Biochemist: The target is a ferredoxin from Bacillota, with this sequence: MGKQINLLYFSATDTTAKVLKGIAQGMGSQAKIYDITLPSGREKEISFDKNDLVIVGAPVYAGRIPAFITEYFSKVKGNNTAAVFIALYGNRDYDDALLELKDTFEKNGFVSVAAGAFIGEHSISRKIAYNRPDEEDIKIANNFGAGIMEKLEAVSDLSNIPAIGVKGNYPYRELHPMIPIKPDTNDDCIYCGICSESCPMAAISFDDPKEIDDTKCIRCNSCVKKCPQNAKEFNNEEMKKRAEVMIANLGHIRKEPELFI

The starting binder is a nanobody: QVQLQESGGGLVQPGGSLRLSCAASGFTVSDYFMSWVRQAPGEGREWVSSIGIIGDRTYYADSVKGRFTIARDNVKNTLYLLMDSLKSDDTAVYYCARYDLRALPALASWGQGTQVTVSS

Backbone model:
Amino acid sequence: MGKQINLLYFSATDTTAKVLKGIAQGMGSQAKIYDITLPSGREKEISFDKNDLVIVGAPVYAGRIPAFITEYFSKVKGNNTAAVFIALYGNRDYDDALLELKDTFEKNGFVSVAAGAFIGEHSISRKIAYNRPDEEDIKIANNFGAGIMEKLEAVSDLSNIPAIGVKGNYPYRELHPMIPIKPDTNDDCIYCGICSESCPMAAISFDDPKEIDDTKCIRCNSCVKKCPQNAKEFNNEEMKKRAEVMIANLGHIRKEPELFI
Amino acid sequence: QVQLQESGGGLVQPGGSLRLSCAASGFTVSDYFMSWVRQAPGEGREWVSSIGIIGDRTYYADSVKGRFTIARDNVKNTLYLLMDSLKSDDTAVYYCARYDLRALPALASWGQGTQVTVSS
């Protein structure tokens, strides 16, 4: 087949990246990485051609792909380029997000080969989908990668690739503005700068890691999970109440990846 | 593949100065969050200083602020720690660390360390 494998993803807490790398491992080839998680990774225009296979990964927020991610993805150009779409969601539902991801790339010269919805540990609580993607999820990702290669080898021309359909509705479910919420930083903070340097929205001041712009924060939990002193926490009472409801409803449920090939 | 080699340690009198170096191979130092961490005998590791990816911002522990300066030389692919006004409390093995901020936890790759001893 001879296509260059490319991974294009936003992955604030490493769950999306883990799945995409698992798929690439199942393809048996080295992949080129296009990580758009940090703002600097979104500064360059990128394009692909017919010799490329692009595996695209994004998180699900409120049943959609976050708008700033789809805005960037809408600028990514293909030219008869094979594509695979992966949505990462936190055990509730991916709703229209996978369809939205597929539609976004099909407008820009990409040919849909396969898609999947995988589960990741929820940003609101470790008690929801704890440690997902796990070993079994990665085995599924490996096998999916092998299956994608078999599908591609079965055709001589990408124009003959069997079409895929994914779950979701158009028009996509309504997006609502996020209420400004940010984590608090306690006195265990040592001002090391890790959170400021790793924030996907550049919401954390470089001069003072305790200063966070709640209009930019997407509640991805990156800074909470990466702080070596465990100094960051979401203390908003409505978020805490919602997390308790979600744990009660979802904490005992194991969902499996859904694949479209 | 990733290698970090510290040097420049030694014995120095209180009030003295040293420059530590960390030669890197297998990656470009300007692409990573880079740190100095120290460990005194019988103690845990203590973060000393870091230099960031975005705008080359520098970060210092309170115990060294105003006395130590972190820098990097992208041509030589080398991280430095300039230490002035050294105190006996600065006696430790100093390690260079590269952090992968995408990983959870943010995993560090470590060097072998270089001994700094401040004594009369």

Where does it sit?

Structural biologist: On loops and helices around the target's Cys192, Gly193, Ile194 and Glu197, extending to Phe206, Asp207, Lys225 and Lys226. Numbering is sequential along each chain, with no antibody scheme. The structures and every change in binding are computed, and none is confirmed by measurement.

Biochemist: Is binding enhanced by p.Ile54Thr, in the binder's CDR2?

Structural biologist: Yes, predicted binding is enhanced, and this mutant becomes the incumbent, the design we build on and compare against. Both residues touch the target's Phe206 and hydrogen-bond to Glu197 through their backbone. Threonine replaces packing against Glu197 with a further hydrogen bond, though the gain could simply come from removing isoleucine.

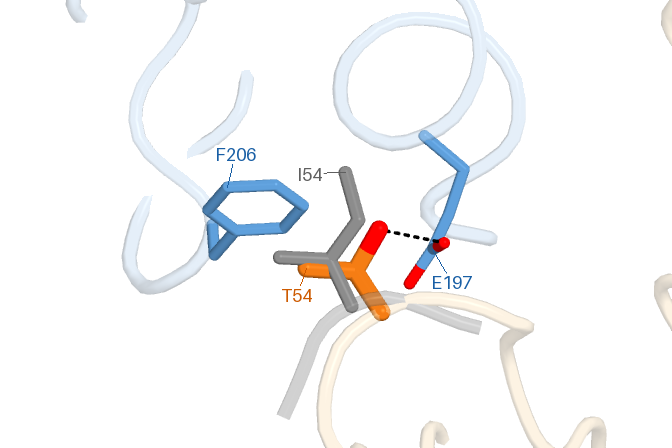
The p.Ile54Thr substitution, with the old side chain in gray, the new one in orange, and target Glu197 and Phe206 in blue. Here and below, any dashes link polar atoms that lie close in one sampled model; the discussion ignores those that don't recur across predictions.

Biochemist: Does p.Tyr59Trp, also in CDR2, reduce affinity?

Structural biologist: Yes, it reduces predicted affinity. Tyr59 lies against the target's Cys192, Gly193 and Glu197 and hydrogen-bonds to that glutamate. Tryptophan bonds to the target's Phe206 backbone instead. New hydrogen bonds appear elsewhere, but binder Thr54 leaves Phe206 and Arg57 loses its salt bridge to target Asp207, so the larger ring may unsettle CDR2.

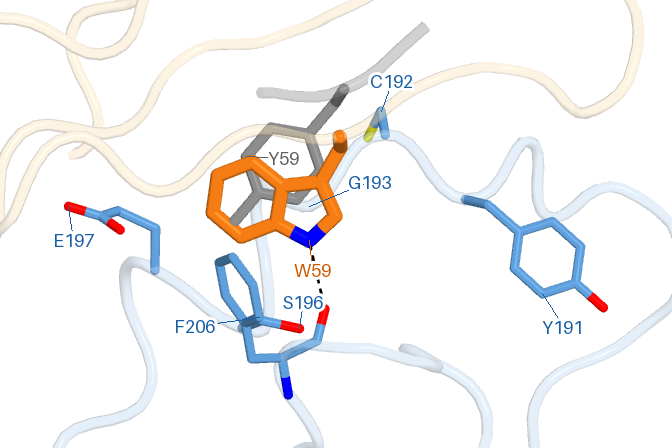
The p.Tyr59Trp substitution beside target Cys192, Gly193, Glu197 and Phe206.

Biochemist: Say whether p.Phe33Tyr, in CDR1, raises binding.

Structural biologist: It does in the predictions, and it is carried forward. Phenylalanine rests on the target's Gly193, Ile194 and Glu197. Tyrosine stays against Ile194 and Glu197 and adds a hydrogen bond to the Cys192 backbone. Its hydroxyl probably anchors a ring that already fits.

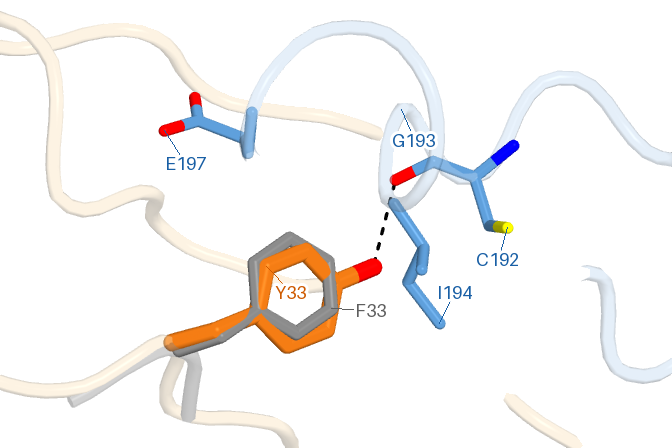
The p.Phe33Tyr substitution with target Cys192, Gly193, Ile194 and Glu197.

Biochemist: Is binding enhanced by p.Gly52Lys, in CDR2?

Structural biologist: No, predicted binding is greatly diminished. Gly52 only grazes the target's Glu197. Lysine offers a complementary charge, but the mutant cannot be placed reliably on the target, so there are no new contacts to interpret. There may be no room for a side chain.

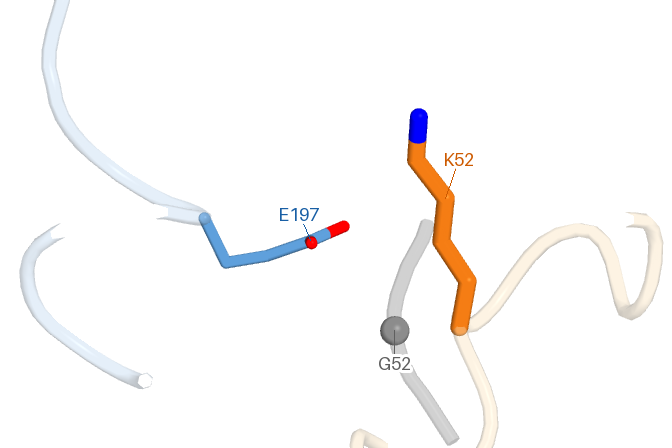
The p.Gly52Lys substitution near target Glu197.

Biochemist: Does p.Gly52Arg reduce affinity?

Structural biologist: Yes, it sharply reduces modelled affinity. Unlike glycine, arginine presses against the target's Glu197 and forms a salt bridge. However, binder Tyr59 loses its hydrogen bond and packing with Glu197, along with its contact with Cys192. The new ion pair seems to displace a more valuable arrangement.

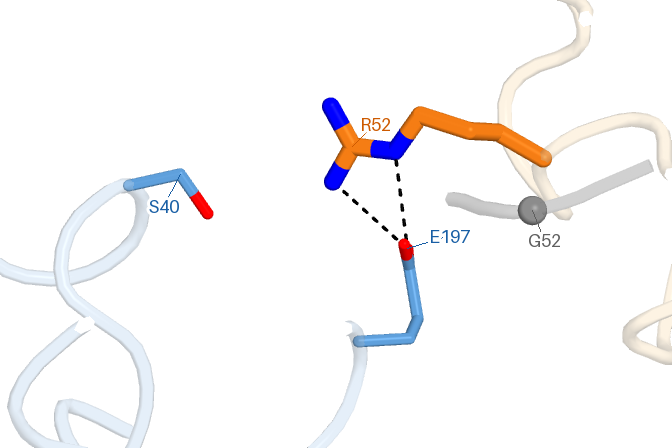
The p.Gly52Arg substitution with target Ser40 and Glu197.

Biochemist: Say whether p.Leu104Ile, in CDR3, raises binding.

Structural biologist: It doesn't; predicted binding is flat, and leucine stays. Either isomer nestles against the target's Thr13, Lys225 and Lys226. The hydrocarbon stems of lysines can support an aliphatic side chain, and this patch appears to accept either branching pattern.

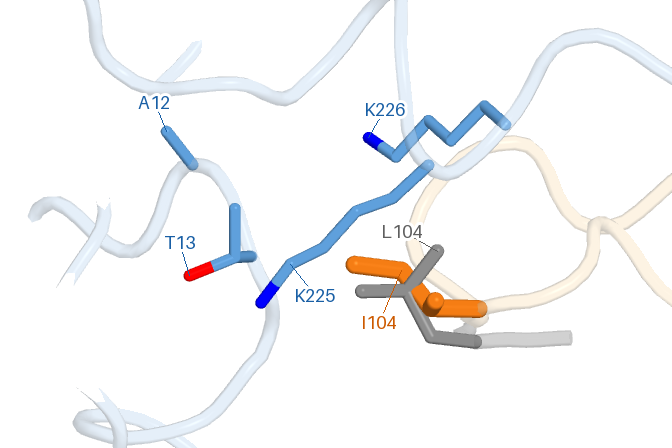
The p.Leu104Ile substitution among target Ala12, Thr13, Lys225 and Lys226.

Biochemist: Is binding enhanced by p.Arg57Gln, in CDR2?

Structural biologist: No, it is predicted to be diminished. Arginine leans on the target's Phe206 and forms a salt bridge with Asp207. Neutral glutamine preserves the ring contact but cannot make the ion pair, which suggests that the positive charge matters.

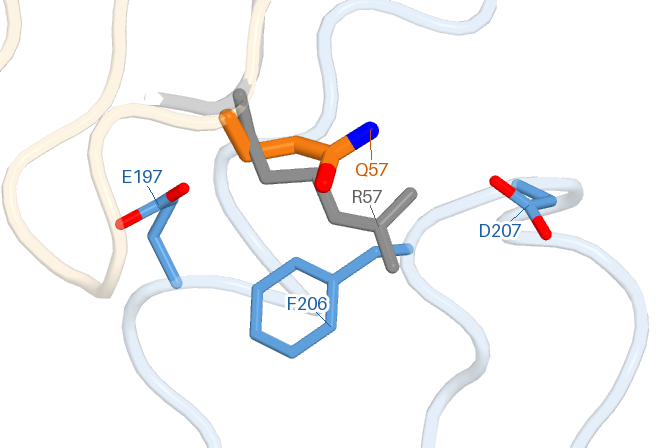
The p.Arg57Gln substitution with target Glu197, Phe206 and Asp207.

Biochemist: Does p.Tyr59Arg reduce affinity?

Structural biologist: Yes, computed affinity falls steeply. Arginine hydrogen-bonds to the target backbone at Tyr191 and Phe206 and touches Gly193, Phe206 and Pro209. It gives up tyrosine's contacts with Cys192 and Glu197, including the hydrogen bond to the carboxylate, and the replacements apparently fail to compensate.

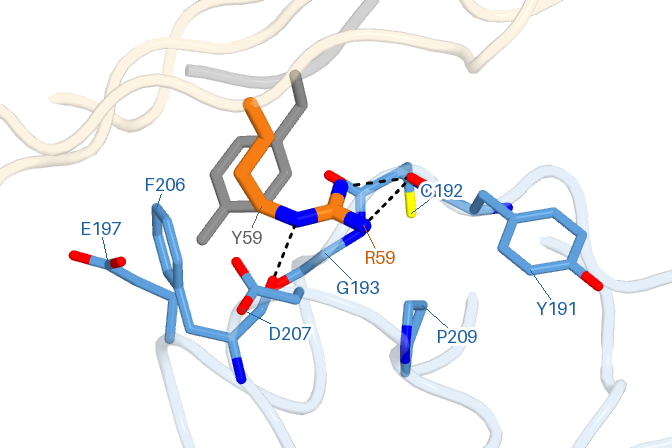
The p.Tyr59Arg substitution with target Tyr191, Cys192, Gly193, Glu197, Phe206 and Pro209.

Biochemist: Say whether p.Thr54Val raises binding.

Structural biologist: It doesn't; modelled binding is flat, so threonine remains. Valine has nearly the same shape without the hydroxyl. It keeps the backbone bond to the target's Glu197 and the contact with Phe206, while its side chain merely rests against the glutamate. Threonine's extra hydrogen bond therefore looks dispensable.

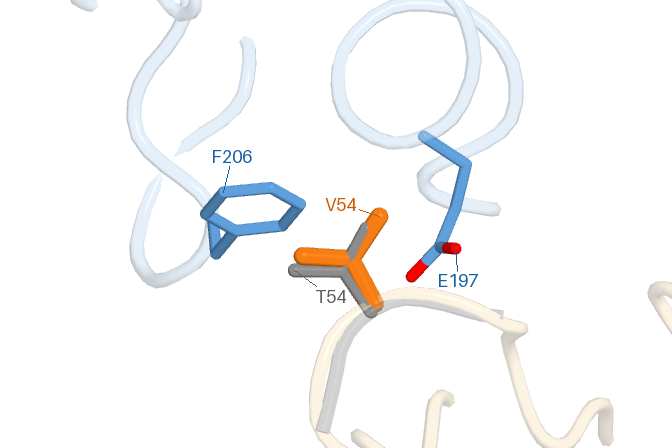
The p.Thr54Val substitution beside target Glu197 and Phe206.

Biochemist: Is binding enhanced by p.Ala106Pro, in CDR3?

Structural biologist: Yes, it is enhanced in the predictions, and proline joins Tyr33 and Thr54 in the incumbent. Alanine makes no lasting contact with the target, whereas the proline ring meets its Lys226. Proline also restricts the backbone, so a stiffer loop may contribute alongside the added packing.

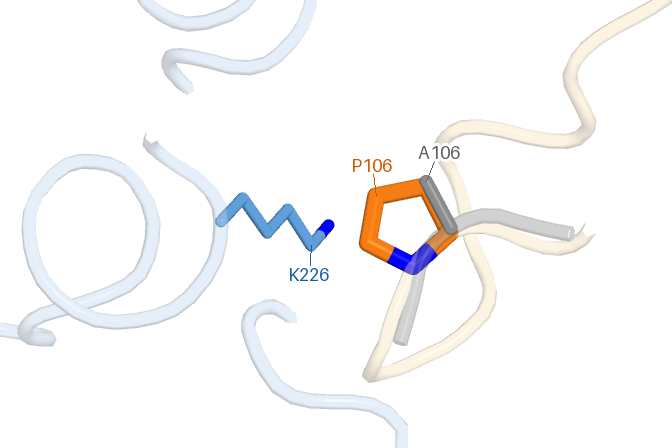
The p.Ala106Pro substitution next to target Lys226.

Biochemist: Does p.Tyr59Asn reduce affinity?

Structural biologist: Yes, the predicted loss is large. Asparagine bonds to the target backbone at Tyr191 and Phe206, abandoning tyrosine's hold on Cys192, Gly193 and Glu197. Binder Arg57 switches its salt bridge from Asp207 to Glu197, and Thr54 loses touch with Phe206. Like tryptophan and arginine, asparagine seems unable to reproduce tyrosine's combination of ring packing and a bond to Glu197.

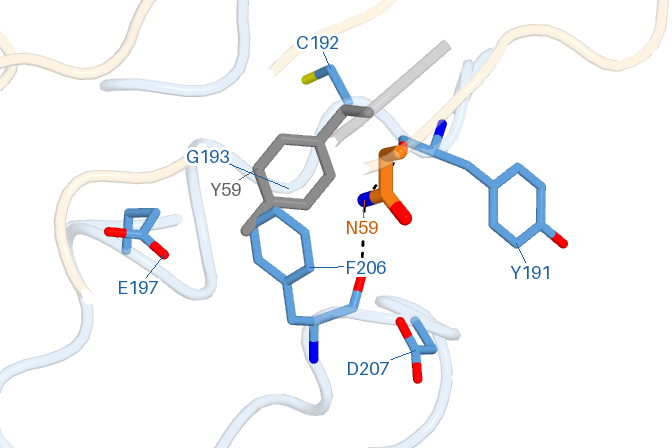
The p.Tyr59Asn substitution with target Tyr191, Cys192, Gly193, Glu197, Phe206 and Asp207.

Biochemist: Say whether the reversion p.Tyr33Phe raises binding.

Structural biologist: It doesn't; it lowers predicted binding. The ring still lies on the target's Ile194 and Glu197 and now touches Gly193, while binder Leu101 picks up contact with Glu197. But the bond to the Cys192 backbone disappears, again pointing to the value of the hydroxyl.

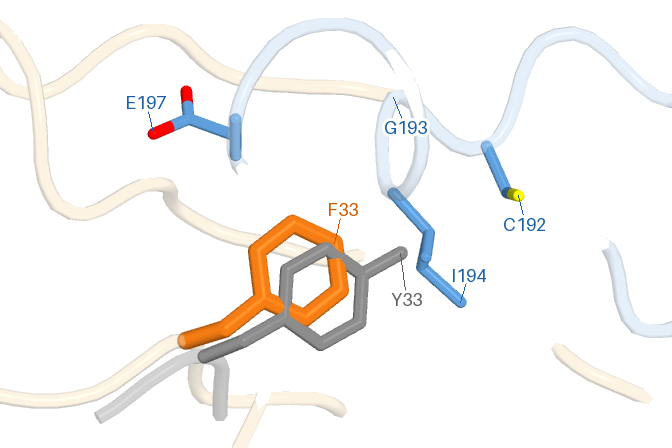
The p.Tyr33Phe substitution with target Cys192, Gly193, Ile194 and Glu197.

Biochemist: Is binding enhanced by p.Gly52Glu?

Structural biologist: No, computed binding is severely diminished. Where glycine just brushes the target's Glu197, glutamate yields no trustworthy arrangement of the complex. Charge repulsion is possible, but lysine and arginine also fare badly, so lack of space is the likelier shared cause.

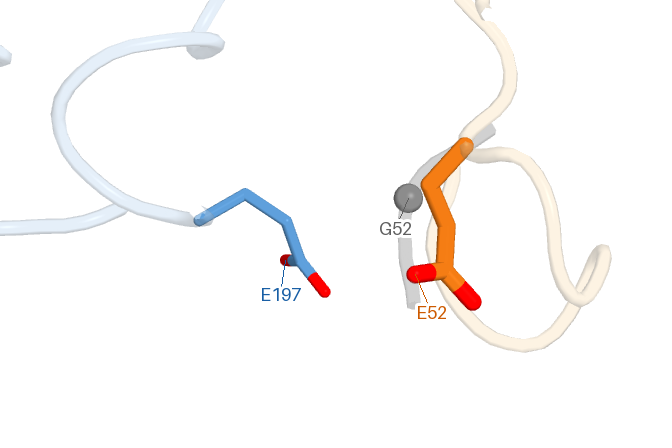
The p.Gly52Glu substitution near target Glu197.

Biochemist: Does p.Thr54Lys reduce affinity?

Structural biologist: No, it leaves predicted affinity about as it is, and the incumbent stands. Threonine's bonds to the target's Glu197 and its contact with Phe206 vanish, and lysine finds no stable partner. The contacts don't explain why that costs so little.

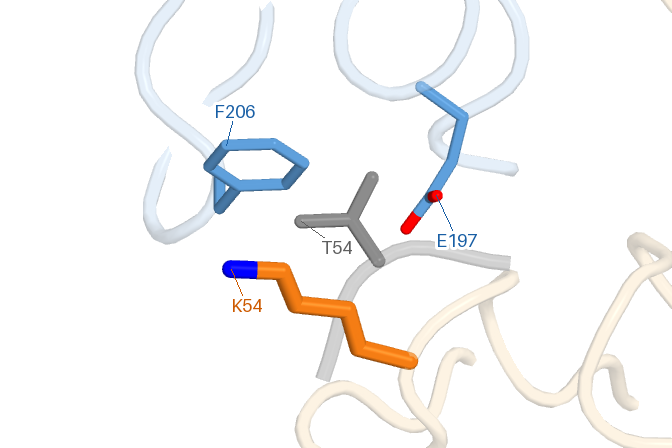
The p.Thr54Lys substitution with target Glu197 and Phe206.

Biochemist: Say whether p.Tyr33Lys raises binding.

Structural biologist: It doesn't; it lowers predicted binding drastically. Tyrosine bonds to the target's Cys192 backbone and covers Ile194 and Glu197, while the lysine mutant has no dependable placement. A flexible, charged chain is presumably a poor substitute for the ring, even near a glutamate.

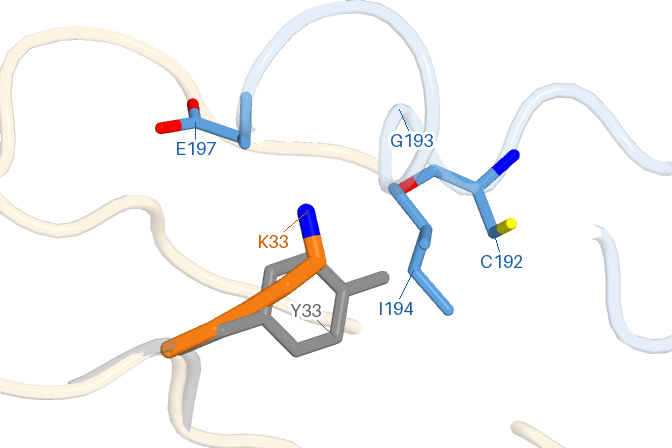
The p.Tyr33Lys substitution laid onto the earlier design's pose, with target Cys192, Gly193, Ile194 and Glu197.

Biochemist: Is binding enhanced by p.Tyr33Leu?

Structural biologist: No, modelled binding is diminished. Leucine retains contact with the target's Ile194 and Glu197 but loses the bond to Cys192. CDR3 contacts also shift: binder Leu101 trades Ile194 for Glu197 and Ser198, and Arg102 reaches target Leu38. As with phenylalanine, hydrophobic packing seems to do only part of tyrosine's job.

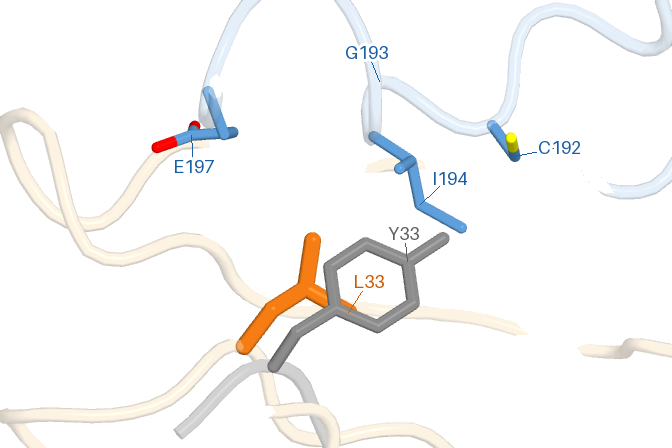
The p.Tyr33Leu substitution with target Cys192, Gly193, Ile194 and Glu197.

Biochemist: Which design comes out best overall?

Structural biologist: The one carrying p.Phe33Tyr + p.Ile54Thr + p.Ala106Pro, which is predicted to bind far better than the start. Its modelled interface is confident, and its sequence is: QVQLQESGGGLVQPGGSLRLSCAASGFTVSDYYMSWVRQAPGEGREWVSSIGITGDRTYYADSVKGRFTIARDNVKNTLYLLMDSLKSDDTAVYYCARYDLRALPPLASWGQGTQVTVSS

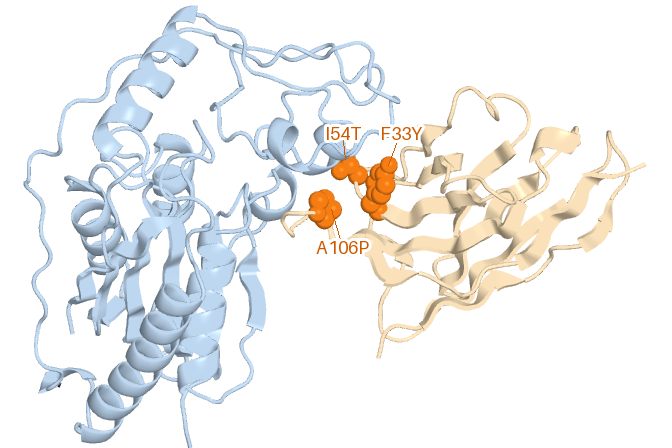
The whole final complex, with the target in pale blue, the binder in pale orange, and the side chains that differ from the start as orange spheres.

Biochemist: What does this target want from a binder?

Structural biologist: The predictions favor tyrosines at binder positions 33 and 59, each pairing a packed ring with a hydrogen bond, to the target's Cys192 backbone and to Glu197 respectively. They also favor glycine at 52, a positive arginine at 57 facing target Asp207, and proline at 106 against target Lys226.

Position 54 is more permissive: threonine beats isoleucine, and valine or lysine does about as well as threonine. Position 104 takes leucine or isoleucine. The binder's Trp47, Ile53, Leu101 and Arg102 also meet the target, but no mutant tests them.

The predictions argue against long, charged side chains at 52, replacing either tyrosine, or removing the charge at 57. A new salt bridge or hydrogen bond appears to be a poor trade when it costs Tyr59 its place against the target's Glu197.